An aspartate in a loop of ribosome-binding factor A, from a Clostridiales bacterium, lies where both chains of this antibody Fv meet their target. All structures and effects on binding described here are computed, not measured.

Target: MSERILRVNSEIQKAISYIIANEIKNPLIKGLITVTKVDTTADLDQCKVYLSIFEEDTKDEVFNQIKHSAGFIRRELARAVDLRKVPFLTFYLDESFAYGSKIDETINKINEDRNN

Starting design: VH: QVQLVQSGAEVKKPGASVKVSCKASGYDSPFYTDSWVRQAPGQGIEWMGWISGFFGELNYAQKVQGRVTMTTDRSTSTAYMDLRSLRSDDTAVYYCARDKYAIVFLSGLGQGMAVWGQGTTVTVSS VL: DVVMTQSPLSLPVTLGQPASISCRSSQSLLDEFGNSRLNWFQQRPGQSPRRLIYKASNRSSGVPDRFSGSGSGTDFTLKISRVEAEDVGFYYCMQGIQGSATFGGGTKVEIK

Structure prediction before any mutation:
Amino acid sequence: MSERILRVNSEIQKAISYIIANEIKNPLIKGLITVTKVDTTADLDQCKVYLSIFEEDTKDEVFNQIKHSAGFIRRELARAVDLRKVPFLTFYLDESFAYGSKIDETINKINEDRNN
Amino acid sequence: QVQLVQSGAEVKKPGASVKVSCKASGYDSPFYTDSWVRQAPGQGIEWMGWISGFFGELNYAQKVQGRVTMTTDRSTSTAYMDLRSLRSDDTAVYYCARDKYAIVFLSGLGQGMAVWGQGTTVTVSS
Amino acid sequence: DVVMTQSPLSLPVTLGQPASISCRSSQSLLDEFGNSRLNWFQQRPGQSPRRLIYKASNRSSGVPDRFSGSGSGTDFTLKISRVEAEDVGFYYCMQGIQGSATFGGGTKVEIK
């Protein structure tokens, strides 16, 4: 990954984090929402945005509301900063913590099967 | 529309400092770069530096590096330029200018200077 | 540092006629995406500067279409297709390619 794209990702991450926290007026988008990673293609066509949503009981609804706001978030990004091309945004849940727990469960199951 | 309103004229003695303010009003986001330039009487425009408070980046012109500090206060939408150890050749009209922050060029941060303040006359005389 | 050279230094013009101002840089102003990081500014007498053109050829909002910019890399031109009385003042080019800015020396436009 080039140093240019790493800087793009860092600055887009900061801007999108601000837009989600401060510019979206949707009252259903509440709680601690963190943009954990941004992955932008070198041609600036696509940008994957990874979110961690702390509140488990509203996580799926908050995520869906953010996805429905993708056009607004993209327009705010385009209005607020100078980019040659404004990437299309695709949102994903960051399940790194859940993935780590899943790996531990799988390892434990494998060990249990071997003992039996 | 964004408007930039600068602090009033200053008269200073050599060796003193001056701090010029630049308050933005209108629809603002934090994604701006604020640039400072100056224009000595009858002369062209000299760039002094720029700052982006949100992105935490700045750059000073080599000629004033060591004597200038640029800051921002996002809560009041105000940028500041503090020039120390003033000399008579610092006599000029000082302008702030604002544009969108340019995401991503390894060397290129936004210096489009789309919107300008009205200028602040600083006179340094003994 | 990038050196910006404007010509002419003084440009007497006739109302209604075209005018042309040249700006040359000591280094290419092309950025990574093919945009030339060259802006043009107008400073009317007693006023702060106003941006006319950004990225070599894009007119800023509210700028009349009689102003146009052209050029790429190192050689740039600002054109006024039909000069009006309000166009009197100084014109400056500016580069922004290396995280800094450098202005040309200016061109004085006046009616003759």

Numbering is sequential along each chain. Binder residues are marked heavy or light, and unmarked residues are the target's. The aspartate, Asp82, forms salt bridges with light Arg37 and light Lys55. Beside its loop runs a helix bearing Arg4, Arg7, Val8, Glu11 and Tyr18. Each step mutates the parent sequence, meaning the best design so far, and is compared with it.

## Step 1: heavy p.Tyr101Val

Heavy Tyr101, in CDR-H3, lies against Glu11 and hydrogen-bonds to it, while its backbone pairs with that of Asp82. The valine variant ranks far lower and has no reliable pose. A short, branched side chain without a hydroxyl probably cannot replace the hold on Glu11.

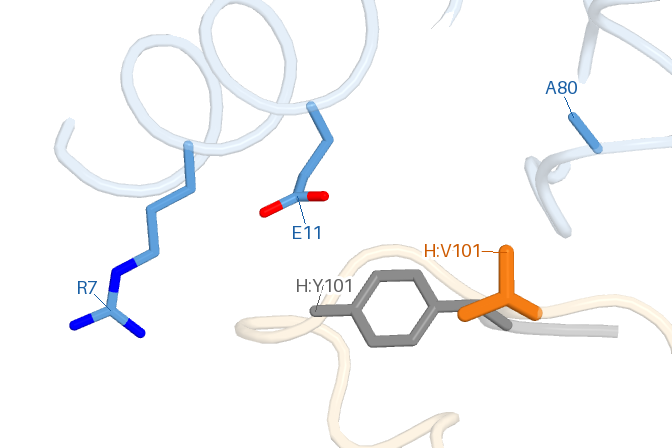
Heavy p.Tyr101Val near Arg7, Glu11 and Ala80, with the old side chain gray, the new one orange and target residues blue. The close-ups each come from a single predicted structure, whose polar contacts are dashed; the text counts only contacts that most of the models share.

## Step 2: heavy p.Phe31Gly + p.Phe55Gln

Heavy Phe31, in CDR-H1, covers a hydrophobic patch of Ala15, Tyr18, Ile19, Ala80 and Val81. Heavy Phe55, in CDR-H2, touches Glu11, Lys14 and Val81. The calculation strongly disfavors the pair, and the placement becomes uncertain. Losing two rings likely costs much nonpolar burial, though their shares cannot be separated.

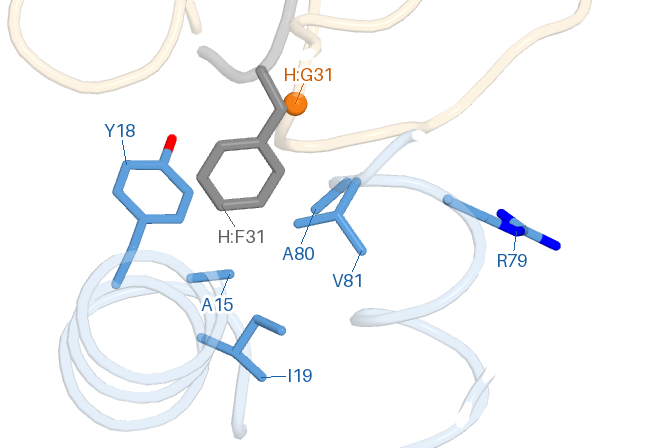
Heavy p.Phe31Gly with Ala15, Tyr18, Ile19, Arg79, Ala80 and Val81.

## Step 3: heavy p.Ile103Val

Heavy Ile103 reaches from CDR-H3 into a cluster of Val8, Glu11, Ile12, Val81 and Leu83, and makes a backbone hydrogen bond with Asp82. Valine scores far below the parent sequence, with no dependable pose. It is only one carbon shorter, which suggests that this pocket needs filling closely.

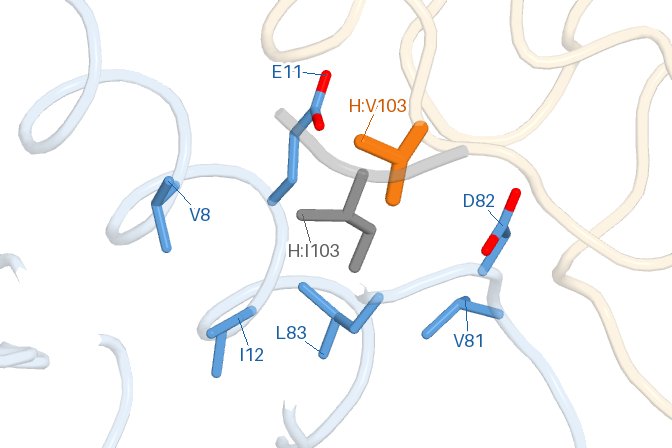
Heavy p.Ile103Val laid onto the parent's pose, among Val8, Glu11, Ile12, Val81, Asp82 and Leu83.

## Step 4: heavy p.Tyr27Asp + p.Leu109Glu

Heavy Tyr27 in CDR-H1 has no lasting target contact, and heavy Leu109 in CDR-H3 only grazes Arg7. Together the mutations rank much lower and leave the complex poorly defined. The old contacts do not explain this, although the new charges might disturb the antibody's own loops.

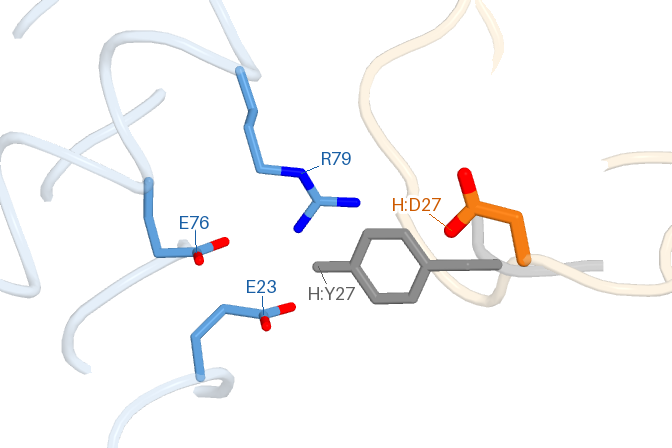
Heavy p.Tyr27Asp with Glu23, Glu76 and Arg79.

## Step 5: heavy p.Val104Ala + light p.Asn35Ile

Heavy Val104 in CDR-H3 brushes Val8 and Glu11, and light Asn35 in CDR-L1 just reaches Arg84. This combination is favored by the calculation and becomes the parent sequence. Heavy Ala104 rests against Arg7 and hydrogen-bonds to Glu11 through its backbone, while light Ile35 packs against Arg84. Alanine may let the loop approach the helix, and isoleucine may suit the arginine's aliphatic stem. Either could account for the gain.

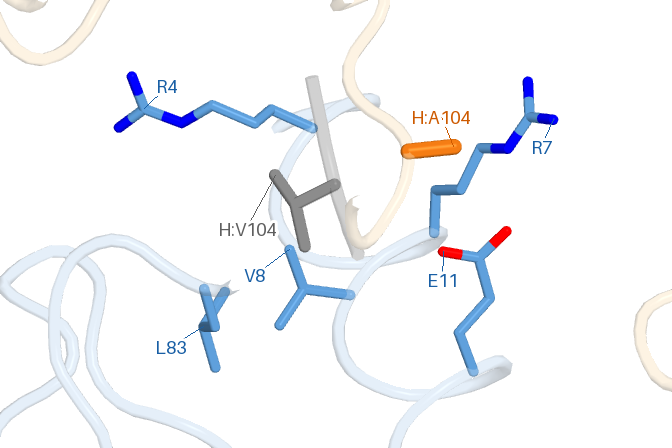
Heavy p.Val104Ala beside Arg4, Arg7, Val8, Glu11 and Leu83.

## Step 6: heavy p.Ile103Ala + light p.Phe33Tyr

Heavy Ile103 now contacts Val8, Glu11, Val81 and Leu83. Light Phe33, in CDR-L1, lies on Leu44 and Arg84, with a backbone hydrogen bond to the latter. The variant scores below its parent. Heavy Ala103 keeps the backbone bond with Asp82 but packs only against Leu83, and light Tyr33 keeps both neighbors while losing the hydrogen bond. An underfilled pocket is a plausible cause, but the tyrosine may contribute.

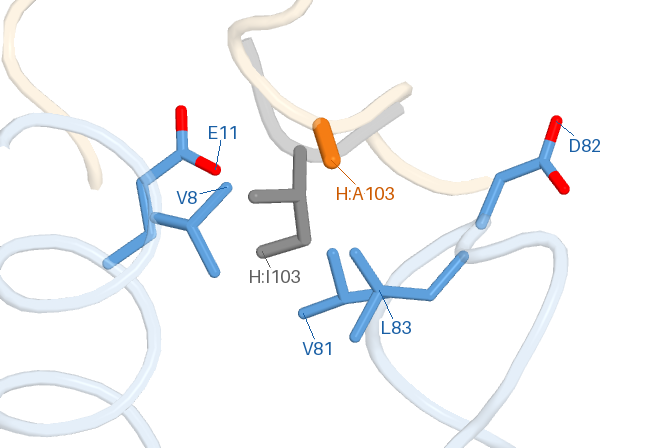
Heavy p.Ile103Ala with Val8, Glu11, Val81, Asp82 and Leu83.

## Step 7: heavy p.Ala102Ile + light p.Ile35Tyr

Heavy Ala102 in CDR-H3 sits against Asp82, and light Ile35 against Arg84. Enlarging both is heavily disfavored by the calculation. Each new side chain keeps the same partner, and heavy Lys100 even gains a hydrogen bond to the Ala78 backbone, so the contacts offer no explanation. Crowding at either position is possible.

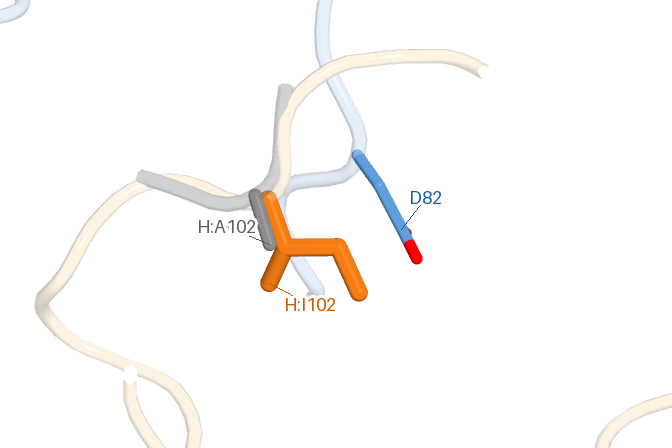
Heavy p.Ala102Ile next to Asp82.

## Step 8: heavy p.Pro30Trp

Heavy Pro30, in CDR-H1, rests on Tyr18. With tryptophan here, the design ranks far lower. The indole still touches Tyr18 and also reaches Glu23, while light Phe33 loses its backbone bond to Arg84. Proline's rigidity may help position the neighboring heavy Phe31, a role that extra contact area would not replace.

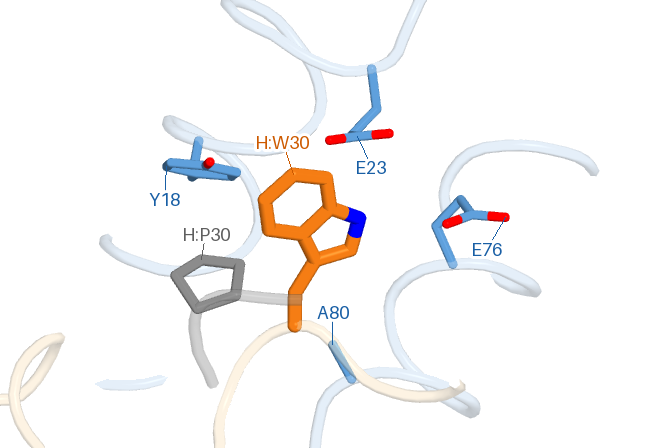
Heavy p.Pro30Trp with Tyr18, Glu23, Glu76 and Ala80.

## Step 9: heavy p.Phe31Ala

This mutation removes the ring that spans Ala15, Tyr18, Ile19, Ala80 and Val81. The result scores well below the parent sequence and cannot be placed with confidence. A methyl group presumably leaves the patch uncovered, so losing this ring could alone have been enough in step 2.

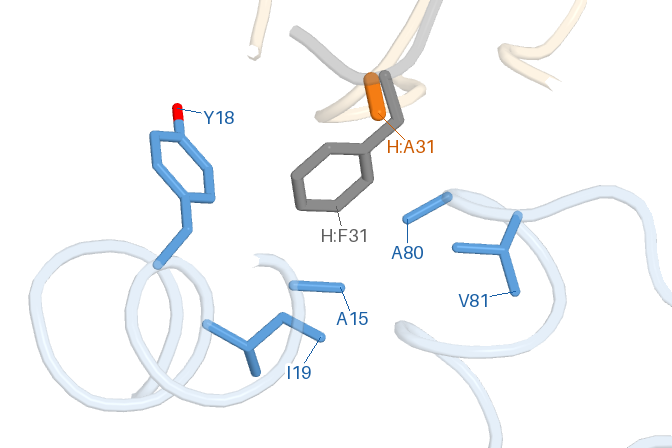
Heavy p.Phe31Ala facing Ala15, Tyr18, Ile19, Ala80 and Val81.

## Step 10: heavy p.Phe31Tyr + p.Ala104Val

Heavy Phe31 gains a hydroxyl over the same patch, and heavy Ala104, which contacts Arg7 and bonds to Glu11, reverts to valine. The calculation disfavors this by a wide margin and finds no convincing pose. The starting design holds a pose with that valine, so suspicion falls on a polar hydroxyl in a nonpolar site, but neither mutation is isolated.

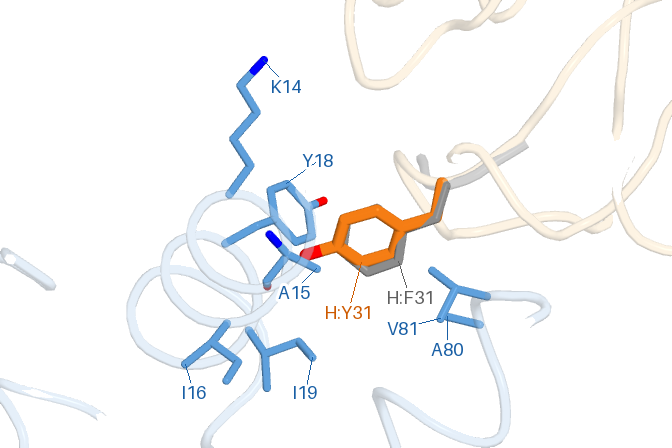
Heavy p.Phe31Tyr laid onto the parent's pose, with Lys14, Ala15, Ile16, Tyr18, Ile19, Ala80 and Val81.

## Step 11: heavy p.Ser29Arg + p.Pro30Glu

In CDR-H1, heavy Ser29 skims Arg79 and Ala80, and heavy Pro30 lies on Tyr18. The charged pair ranks far below the parent sequence, without a settled pose. Losing proline may loosen the loop, as suggested in step 8, or the new arginine may be repelled by Arg79.

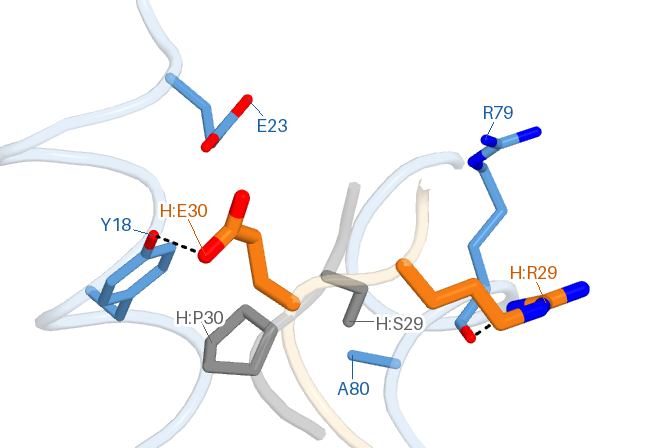
Heavy p.Ser29Arg + p.Pro30Glu near Tyr18, Glu23, Arg79 and Ala80.

## Step 12: heavy p.Ile103Val

The mutation of step 3 returns on the current parent, where heavy Ile103 touches Val8, Glu11, Val81 and Leu83. It ranks lower, though less severely than before. Heavy Val103 retains the Asp82 backbone bond and the other packing partners, but no longer reaches Val8. That loss supports the idea that isoleucine's length matters.

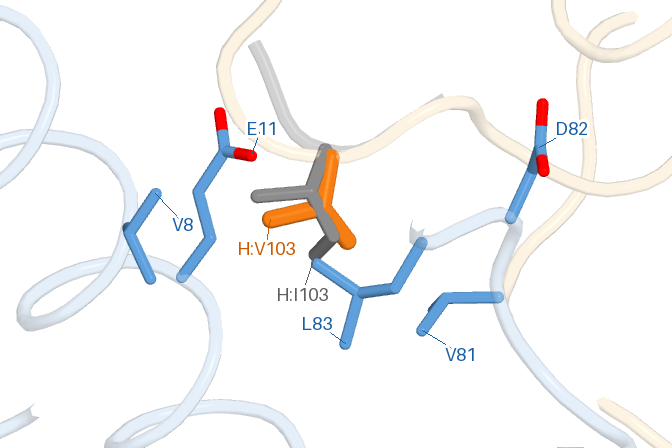
Heavy p.Ile103Val among Val8, Glu11, Val81, Asp82 and Leu83.

## Step 13: heavy p.Phe105Ala

Heavy Phe105, in CDR-H3, leans on Arg4. Alanine scores above the parent sequence and is carried forward. It makes only glancing contact with Arg4 and Arg7, so new packing does not explain the gain. The ring may have hindered the loop's fit against this charged end of the helix.

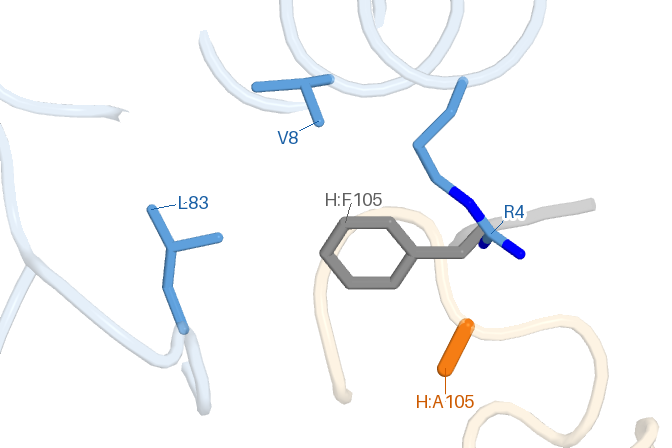
Heavy p.Phe105Ala with Arg4, Val8 and Leu83.

## Step 14: heavy p.Tyr101Val

In the updated parent, heavy Tyr101 still packs and hydrogen-bonds with Glu11 and pairs with the Asp82 backbone. Valine is again strongly disfavored by the calculation, and no trustworthy pose emerges. The same result on two backgrounds suggests that the tyrosine is an anchor.

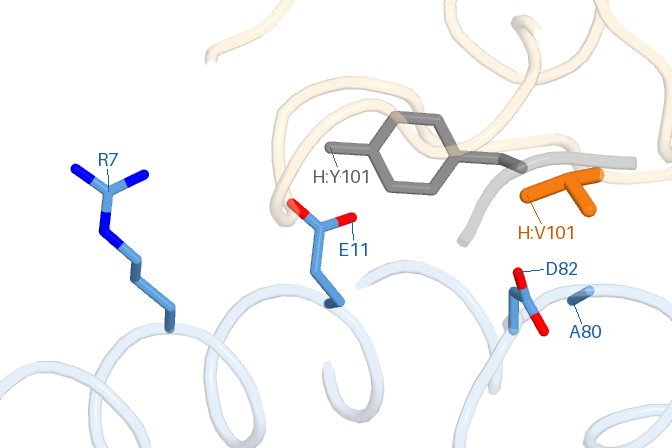
Heavy p.Tyr101Val with Arg7, Glu11, Ala80 and Asp82.

## Step 15: heavy p.Ala104Gly

Heavy Ala104 now touches Arg7 and Val8, and its backbone hydrogen-bonds to Arg4 and Glu11. The glycine variant ranks higher and becomes the parent sequence. Heavy Gly104 keeps only the Glu11 bond, but heavy Ile103 regains Ile12 and the backbone of heavy Ala105 bonds to Arg7. Glycine's small size and flexibility probably let its neighbors settle closer.

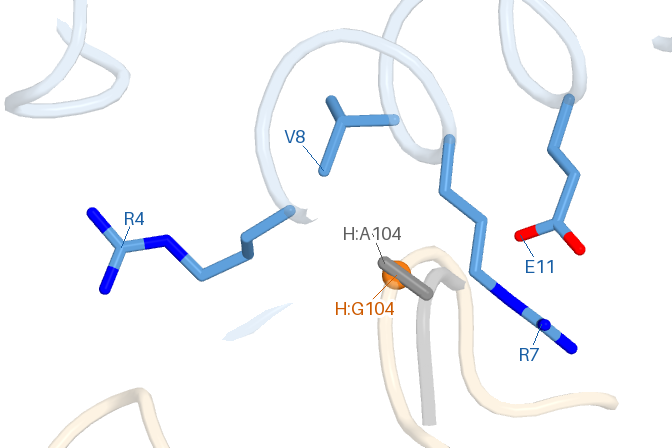
Heavy p.Ala104Gly beside Arg4, Arg7, Val8 and Glu11.

## What this target wants

The best design overall, from step 15, carries heavy p.Val104Gly + p.Phe105Ala + light p.Asn35Ile. It ranks far higher than the starting design, with a confidently predicted interface.

Final design: VH: QVQLVQSGAEVKKPGASVKVSCKASGYDSPFYTDSWVRQAPGQGIEWMGWISGFFGELNYAQKVQGRVTMTTDRSTSTAYMDLRSLRSDDTAVYYCARDKYAIGALSGLGQGMAVWGQGTTVTVSS VL: DVVMTQSPLSLPVTLGQPASISCRSSQSLLDEFGISRLNWFQQRPGQSPRRLIYKASNRSSGVPDRFSGSGSGTDFTLKISRVEAEDVGFYYCMQGIQGSATFGGGTKVEIK

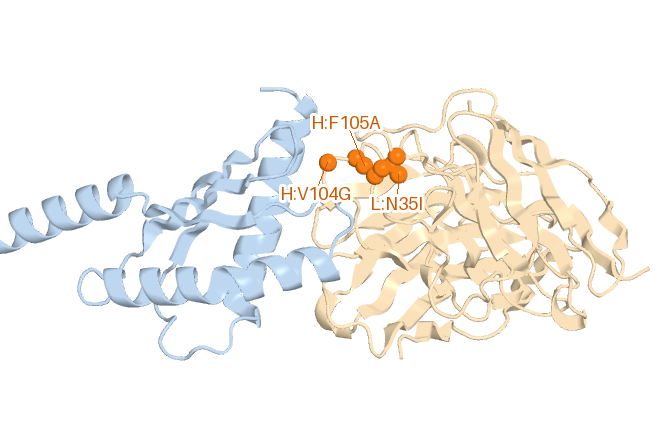
The final complex, with the target pale blue, the binder pale orange and side chains that differ from the start as orange spheres.

The predictions favor three anchors: heavy Phe31 on the patch between Tyr18 and Val81, heavy Tyr101 bonding to Glu11 and Arg7, and heavy Ile103 filling the pocket of Val8, Ile12, Val81 and Leu83. The last two also pair with the Asp82 backbone. Around them, the calculation prefers proline at heavy 30 and very small residues at heavy 104 and 105, where the backbone makes the hydrogen bonds to the helix.

Light Ile35 against Arg84 is worth keeping, although its benefit is never isolated. The salt bridges from light Arg37 and light Lys55 to Asp82, and heavy Phe54 on Lys14 and Tyr18, appear in both the starting and final models but remain untested.

The predictions argue against shrinking an anchor, even by one carbon, or trading heavy Pro30 for bulk. On the weaker evidence of paired mutations, they also discourage a hydroxyl at heavy 31, larger residues at heavy 102 and light 35, and new charges in CDR-H1 or at heavy 109.